The starting design is a 117-residue nanobody that lies across the strands of the MRH domain of mannose 6-phosphate receptor-like protein 1 from Eremothecium gossypii, using all three CDRs and part of its framework. Every structure and binding verdict here comes from computation, not experiment.

Target sequence: PFCAVRNRSTGSYIDLSPLASNVSGTPPNWLVRGWQYGANFTLGVCTSPLGDGPAAYYSDTGRRVSIGRVATTPRYTGKKLTLTYEGGDLCPNRVDRKSSLLYFVCDRDIHTIAQVSLLGVLHNCSYLFEVRSVHACAA

Starting nanobody: EVQLVESGGGLVQPGGSLTLSCAASGFTYRIYYMAWYRQAPGKKRELVAFIYDEDMIAYMDSVKGRFTISRDNAKNSVYLQMNSLRAEDTAVYYCAAKDKSLTDPSWGQGTLVTVSS

The two are predicted to dock like this:
């Protein structure tokens, strides 16, 4: 599965596929408030909100700015479940490309399929998000 | 009500050090995200460092090796140890924090750091 992972330390299987598609086949996406960065972000989980192209982006004066394309399947970095988007538009240093990292947290108390929020933006280049969902919980 | 109070700012010579503190109160749940931002005159507010769930720490490149973020969970406080300060570190420094009930972080009032001869 492209949006699932097994934690080899615990044997737990985590399937994030419900965040990548719904029963109608239209991928869900999230509008995430940008606060001090002046922009709101649109992102999908394991998929591109527009069907192809960036997995996460924002609008700057009418122009779409990519902050990464799907680069990895979900994976564990230590004990943290993550998903990485890479290959976005150029960073201000004109060398690196914008990227995103999604941190998944098990949360059985939310009333939606997932809650996505911004953790921070480094150098207008690295975009860090938290995704809280019951689907991040071990069975 | 949620409140964040920064302290420790001041005037310091280049190469000097300061420790910023931020005390949080009024949060309903455990604070798992705490961060420092800064804003220089005429510039956008930028992330300096954050600490997430005590084991994920990130710094902006220009402060790595010079600044250290830490937290004290018993006091709901976050600290920024700033060493080898430079003129470009001059800014108002803001504390930010959130618990699980907040989609967006809450912000402090800021503390001014001036690095000047």
């Amino acid at each position: 599965p492209f949006c699932a992972v097994r934690n080899r330390s615990t044997g737990s299987y985590i399937d994030l596929s419900p965040l990548a598609s719904n029963v109608s086949g239209t991928p869900p996406n999230w509008l995430v408030r940008g606060w001090q960065y002046g922009a709101n972000f649109t992102l999908g989980v394991c998929t591109s909100p527009l069907g192809d192209g960036p997995a996460a982006y924002y609008s700057d004066t009418g122009r779409r700015v990519s902050i990464g394309r799907v680069a990895t399947t979900p994976r564990y970095t230590g004990k943290k479940l993550t998903l990485t988007y890479e290959g976005g538009d150029l960073c201000p240093n004109r060398v690196d490309r914008k990227s995103s990292l999604l941190y998944f947290v098990c949360d059985r108390d939310i009333h939606t399929i997932a809650q996505v929020s911004l953790l921070g933006v480094l150098h207008n280049c690295s975009y860090l998000f938290e995704v809280r969902s019951v689907h991040a919980c071990a069975a | 009500e949620v409140q964040l109070v920064e302290s420790g700012g001041g005037l310091v010579q280049p190469g000097g050090s300061l420790t910023l503190s931020c005390a949080a109160s009024g949060f309903t749940y455990r604070i798992y995200y705490m961060a420092w931002y800064r804003q220089a005159p005429g510039k956008k507010r930028e992330l300096v460092a954050f600490i997430y769930d005590e084991d994920m720490i990130a710094y902006m490149d220009s402060v790595k090796g010079r600044f250290t973020i830490s937290r004290d969970n018993a006091k709901n406080s976050v600290y920024l140890q700033m060493n080898s300060l430079r003129a470009e570190d001059t800014a108002v420094y803001y504390c930010a924090a959130k618990d699980k009930s907040l989609t967006d972080p809450s912000w402090g009032q800021g503390t001014l750091v001036t690095v000047s001869s």

Numbering is sequential along each chain, not by an antibody scheme, and residues are the binder's unless assigned to the target. At the centre, Tyr33 and Tyr52 rest on target Leu119, while Tyr32, Tyr52 and Lys98 converge on target Glu130. On one flank, Asp53 and Asp55 pair with target Lys80, and Met56 meets target Tyr103. On the other, Tyr37, Asp104, Pro105 and Trp107 gather around target Trp35.

The first variant, p.Asp53Thr with p.Tyr59Asn, is predicted to hurt binding. Thr53 offers target Lys80 a hydrogen bond in place of a salt bridge, while position 59 only grazes the target with either side chain. Asp104 also loses its salt bridge to target Arg33, so weaker charge pairing may contribute.

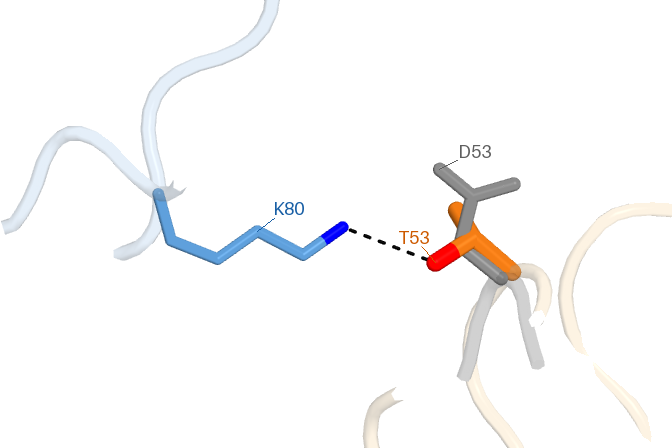
The p.Asp53Thr site beside target Lys80, with the old side chain gray, the new one orange and target residues blue. Each close-up shows one of several predicted models, with close polar atoms joined by dashes; only those that persist from model to model count as bonds in the text.

With p.Tyr29Phe and p.Met56Phe, computed affinity falls far below the reference, still the starting design. Tyr29 has no stable target contact to lose, whereas Met56 lies against target Tyr103. The variant cannot be placed reliably on the target, so contacts cannot explain the drop.

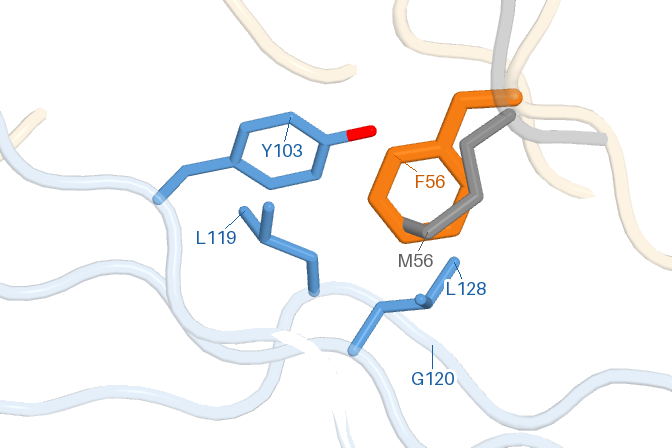
The p.Met56Phe site near target Tyr103, Leu119 and Leu128, with the old binder overlaid on the new pose.

The binder is next altered by p.Asp53Glu, p.Asp55Met and p.Asp104Tyr, and its modelled grip stays about the same. The salt bridges to target Lys80 and Arg33 give way to packing by Met55 and Tyr104, and Lys100 gains a bridge to target Asp107. Gains may offset losses, and the reference stands.

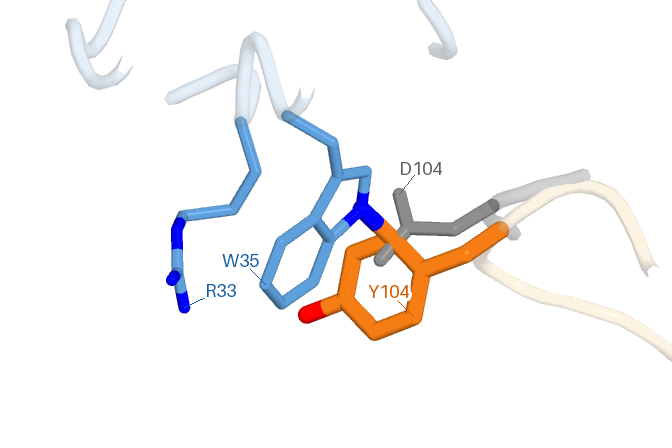
The p.Asp104Tyr site with target Arg33 and Trp35.

For p.Tyr32Ser, p.Tyr33Phe and p.Thr103Glu together, predicted affinity goes up. Ser32 largely withdraws from target Glu130, Phe33 still covers target Leu119 but cannot hydrogen-bond to its backbone, and position 103 remains marginal. The benefit may be indirect, since Tyr52 now reaches target Tyr103 and Lys100 engages target Gln115 and Arg132. This becomes the reference.

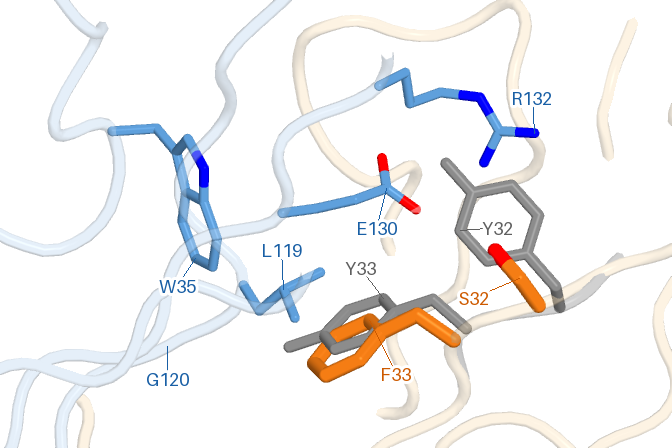
The p.Tyr32Ser and p.Tyr33Phe sites near target Trp35, Leu119 and Glu130.

According to the prediction, the variant with p.Met56Phe and p.Glu103Thr binds far better than the reference. Where methionine meets only target Tyr103, the phenyl ring also contacts target Lys80, Leu101 and Leu119, plausibly filling out a largely hydrophobic patch. The restored Thr103 settles against target Gln115 and Ser117. Both mutations are carried forward. The earlier failure with Phe56 may therefore reflect Phe29 or the different background.

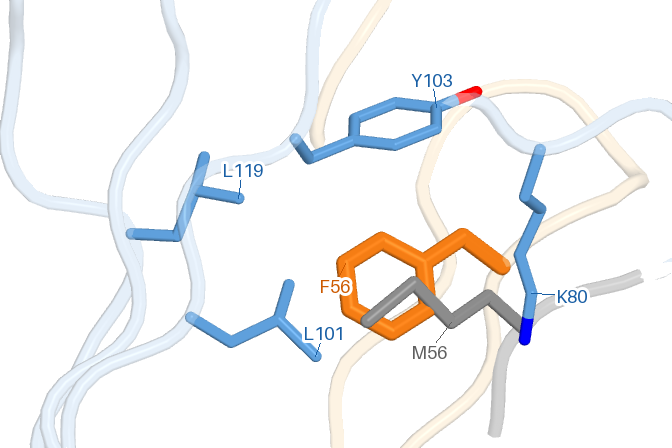
The p.Met56Phe site among target Lys80, Leu101, Tyr103 and Leu119.

After p.Thr103Glu and p.Pro105Leu, the binder is expected to hold on more loosely than the reference. Glu103 trades threonine's packing for a backbone hydrogen bond to target Ser117, which loses its bond from Lys98. Leu105 leaves target Trp35, giving up a typically favorable pairing of proline and aromatic ring.

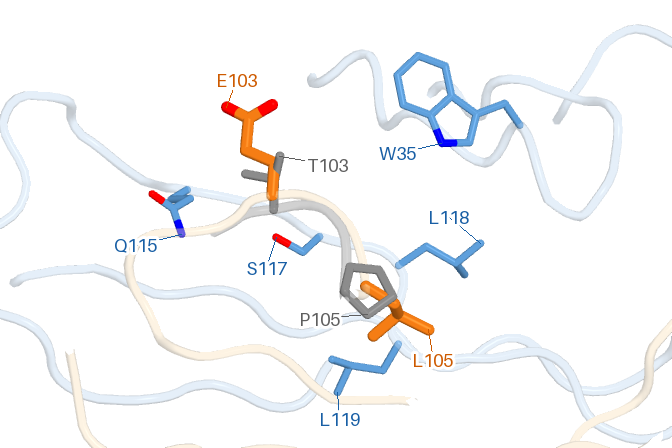
The p.Thr103Glu and p.Pro105Leu sites with target Trp35, Gln115 and Ser117.

Combining p.Phe33Tyr with p.Leu102Arg seems to help modelled binding. The restored hydroxyl hydrogen-bonds to the backbone of target Leu119 while the ring stays packed. Position 102 only brushes target Gln115 either way, making the hydroxyl the likelier cause, though it is not isolated. Both mutations enter the reference.

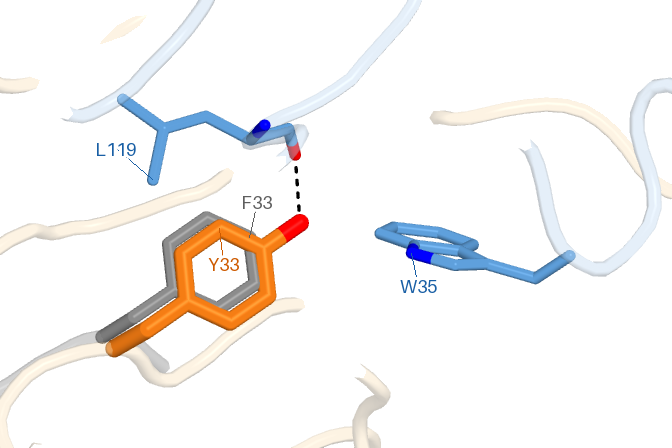
The p.Phe33Tyr site beside target Trp35 and Leu119.

Computed affinity declines steeply with p.Tyr33Met, p.Tyr52Ile and p.Phe56Trp. Met33 scarcely reaches target Leu119, and Ile52 keeps only target Tyr103, forfeiting hydrogen bonds to target Glu130 and Arg132. Trp56 shifts from target Leu119 to target Leu128. All three thus retreat from the central leucine, a plausible source of the loss.

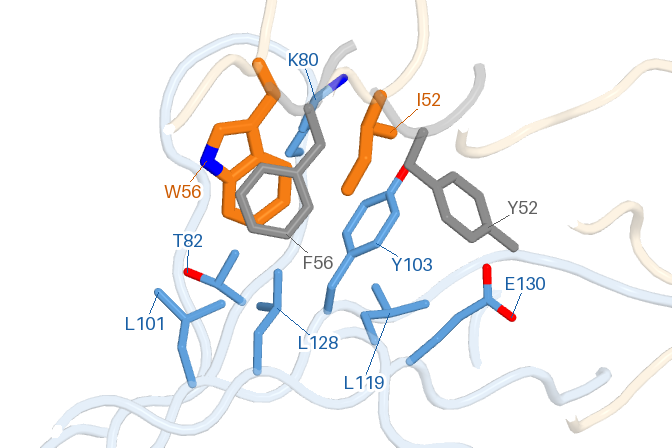
The p.Phe56Trp and p.Tyr52Ile sites with target Tyr103, Leu119, Leu128 and Glu130.

Introducing p.Tyr52Trp and p.Lys98Leu greatly loosens the predicted grip. Trp52 packs broadly and still bonds to target Glu130, but no longer to target Arg132. Leucine can replace neither lysine's salt bridge to target Glu130 nor its hydrogen bond to target Ser117, probably leaving this polar patch poorly satisfied.

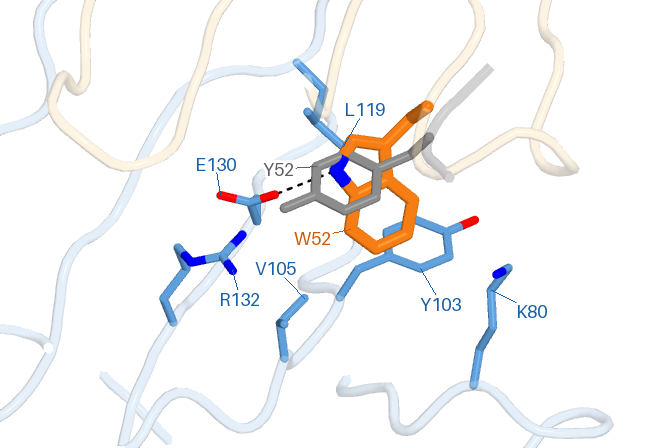
The p.Tyr52Trp site among target Tyr103, Leu119, Glu130 and Arg132.

For p.Phe56Met with p.Arg102Leu, modelled affinity goes down. Methionine retains target Lys80 and Tyr103 but misses target Leu101 and Leu119, while position 102 stays peripheral. That supports the idea that the ring matters because it spans the leucines.

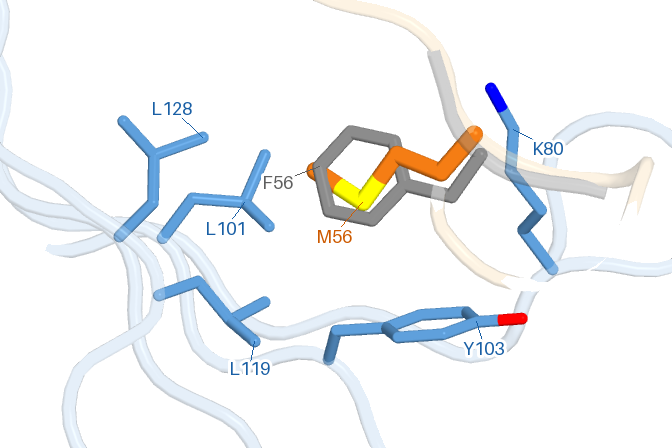
The p.Phe56Met site with target Lys80, Leu101, Tyr103 and Leu119.

The variant carrying p.Lys100Ser and p.Thr103Glu is predicted to bind much as the reference does. Ser100 loses the salt bridge to target Asp109 but keeps the contacts with target Gln115 and Arg132. Glu103 moves to target Arg33, hydrogen-bonding to its backbone, which may compensate. Neither mutation is kept.

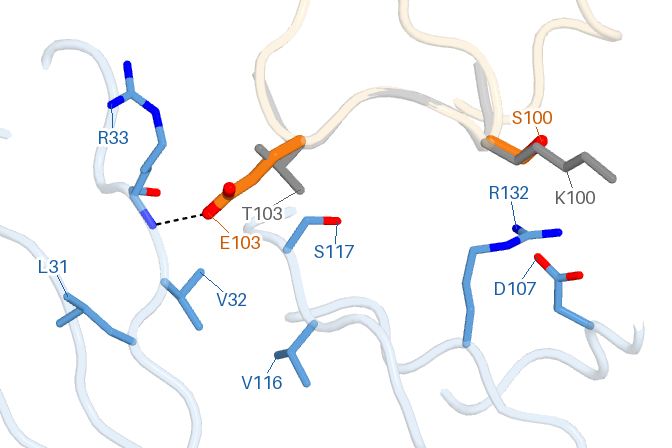
The p.Thr103Glu and p.Lys100Ser sites near target Arg33, Ser117 and Arg132.

After p.Tyr33Trp, p.Phe50Leu and p.Tyr52Arg, the computed hold is far looser than the reference's. Trp33 lacks the bond to the backbone of target Leu119, and Leu50 falls short of target Leu128. Arg52 pairs with target Glu130 but brings positive charge close to target Arg132. Neutral tyrosine, able to both donate and accept hydrogen bonds, seems better suited to these neighboring opposite charges.

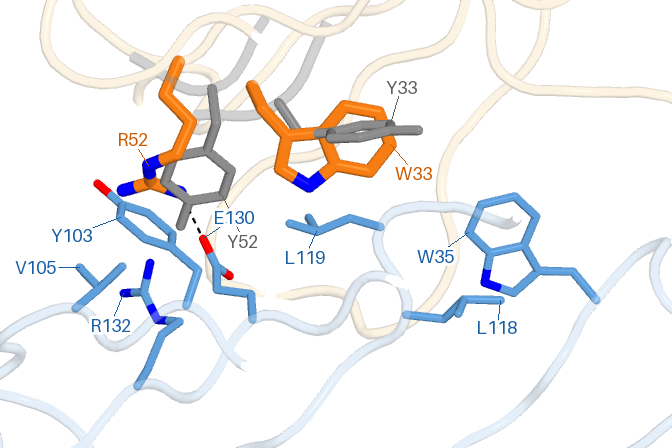
The p.Tyr52Arg and p.Tyr33Trp sites with target Leu119, Glu130 and Arg132.

Together, p.Ser32Thr, p.Tyr33Phe and p.Thr103Arg appear to hurt predicted binding. Thr32 merely skims target Arg132, Phe33 drops the bond to the backbone of target Leu119, and the long Arg103 fails to reproduce threonine's fit against target Gln115 and Ser117. Either loss could matter.

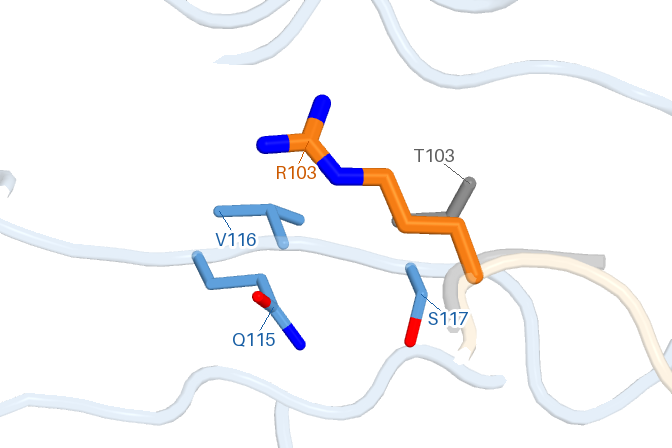
The p.Thr103Arg site beside target Gln115, Val116 and Ser117.

With p.Asp55Trp and p.Asp104Lys, computed affinity shows no real departure from the reference. Trp55 turns glancing contacts with target Lys79, Lys80 and Tyr103 into packing, while Lys104 stays on target Trp35 but loses the salt bridge to target Arg33. The effects may cancel, and the reference is unchanged.

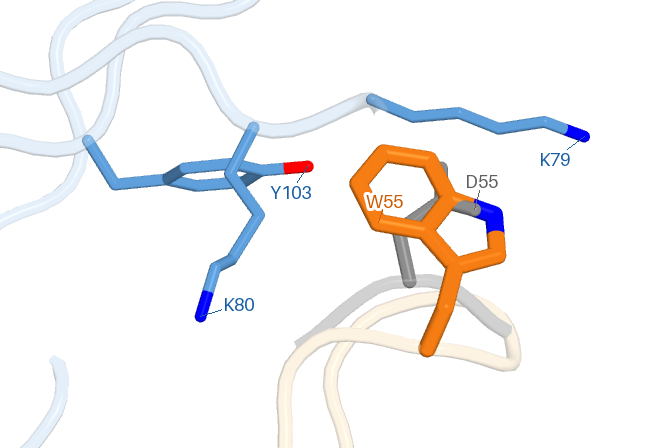
The p.Asp55Trp site with target Lys79, Lys80 and Tyr103.

Altering the binder by p.Tyr33Phe and p.Arg102Thr loosens its modelled grip. Position 102 again hardly engages target Gln115, while Phe33 keeps its packing on target Leu119 without the hydrogen bond. The missing hydroxyl is the simplest reading.

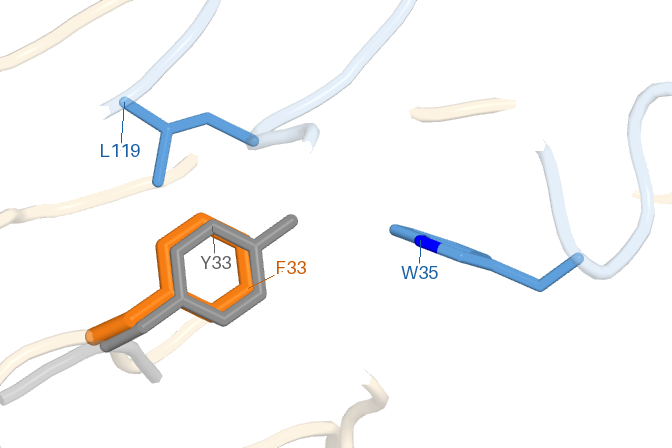
The p.Tyr33Phe site beside target Trp35 and Leu119.

For p.Tyr52Trp with p.Asp104Leu, predicted affinity is down. Leu104 cannot pair with target Arg33, and Trp52 lacks the bond to target Arg132. Phe56 also loses target Lys80 and Leu101, as in the other Trp52 variant, and here target Leu119 too, suggesting that the bulkier indole displaces its neighbor.

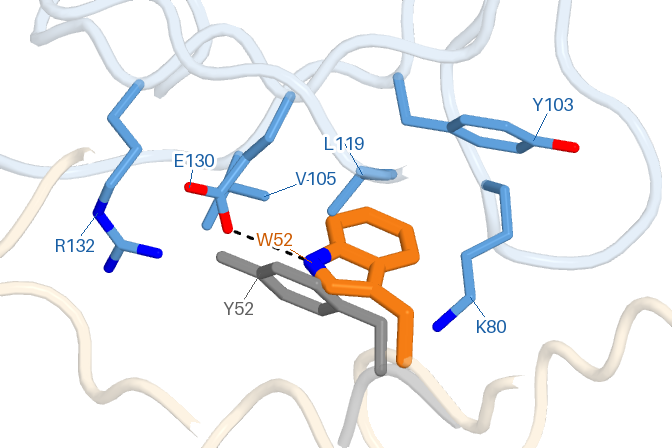
The p.Tyr52Trp site with target Lys80, Tyr103, Glu130 and Arg132.

By the prediction, the variant with p.Lys98Arg and p.Pro105Ile binds about as well as the reference. Arg98 preserves lysine's links to target Ser117 and Glu130 and adds one to the backbone of target Leu118, while Ile105 stays on target Trp35. Losses elsewhere, including the Asp104 salt bridge, may absorb any gain, and neither mutation is kept.

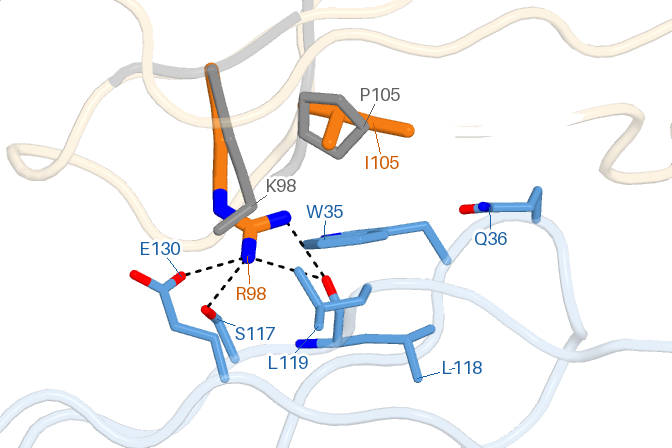
The p.Lys98Arg and p.Pro105Ile sites with target Trp35, Ser117, Leu118 and Glu130.

The best design overall differs from the start by p.Tyr32Ser, p.Met56Phe and p.Leu102Arg, positions 33 and 103 having reverted. It is predicted to bind far better than the starting design, with a confidently modelled interface.

Final nanobody: EVQLVESGGGLVQPGGSLTLSCAASGFTYRISYMAWYRQAPGKKRELVAFIYDEDFIAYMDSVKGRFTISRDNAKNSVYLQMNSLRAEDTAVYYCAAKDKSRTDPSWGQGTLVTVSS

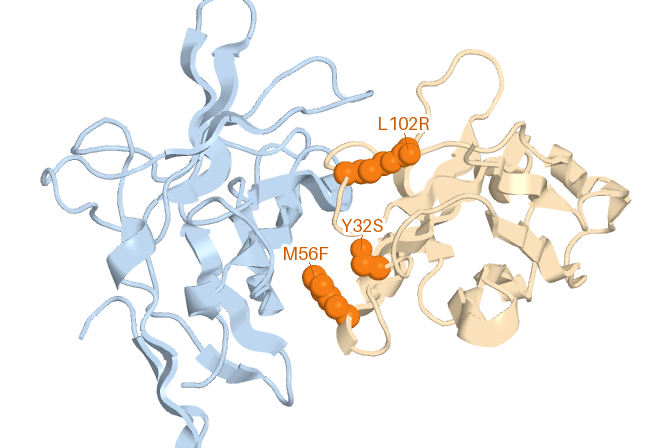
The final complex, with the target pale blue, the binder pale orange and side chains that differ from the start as orange spheres.

The predictions favor an aromatic cluster around target Leu119, edged by polar contacts, although mutations always come in groups and individual roles remain inferences. Tyr33 supplies a ring and a hydroxyl for the target backbone, Phe50 covers target Leu119 and Leu128, Tyr52 bonds to both target Glu130 and Arg132, and Phe56 spans the patch around target Leu101 and Tyr103. Position 98 suits lysine or arginine, position 103 a compact threonine, and position 105 a side chain that stays on target Trp35, such as proline or isoleucine. Serine suffices at 32, position 102 makes little contact, and 55, 100 and 104 tolerate change in some combinations. The predictions argue against removing the hydroxyl at 33, replacing Tyr52 with something bulkier, aliphatic or charged, exchanging Phe56 for methionine or tryptophan, and giving up the positive charge at 98.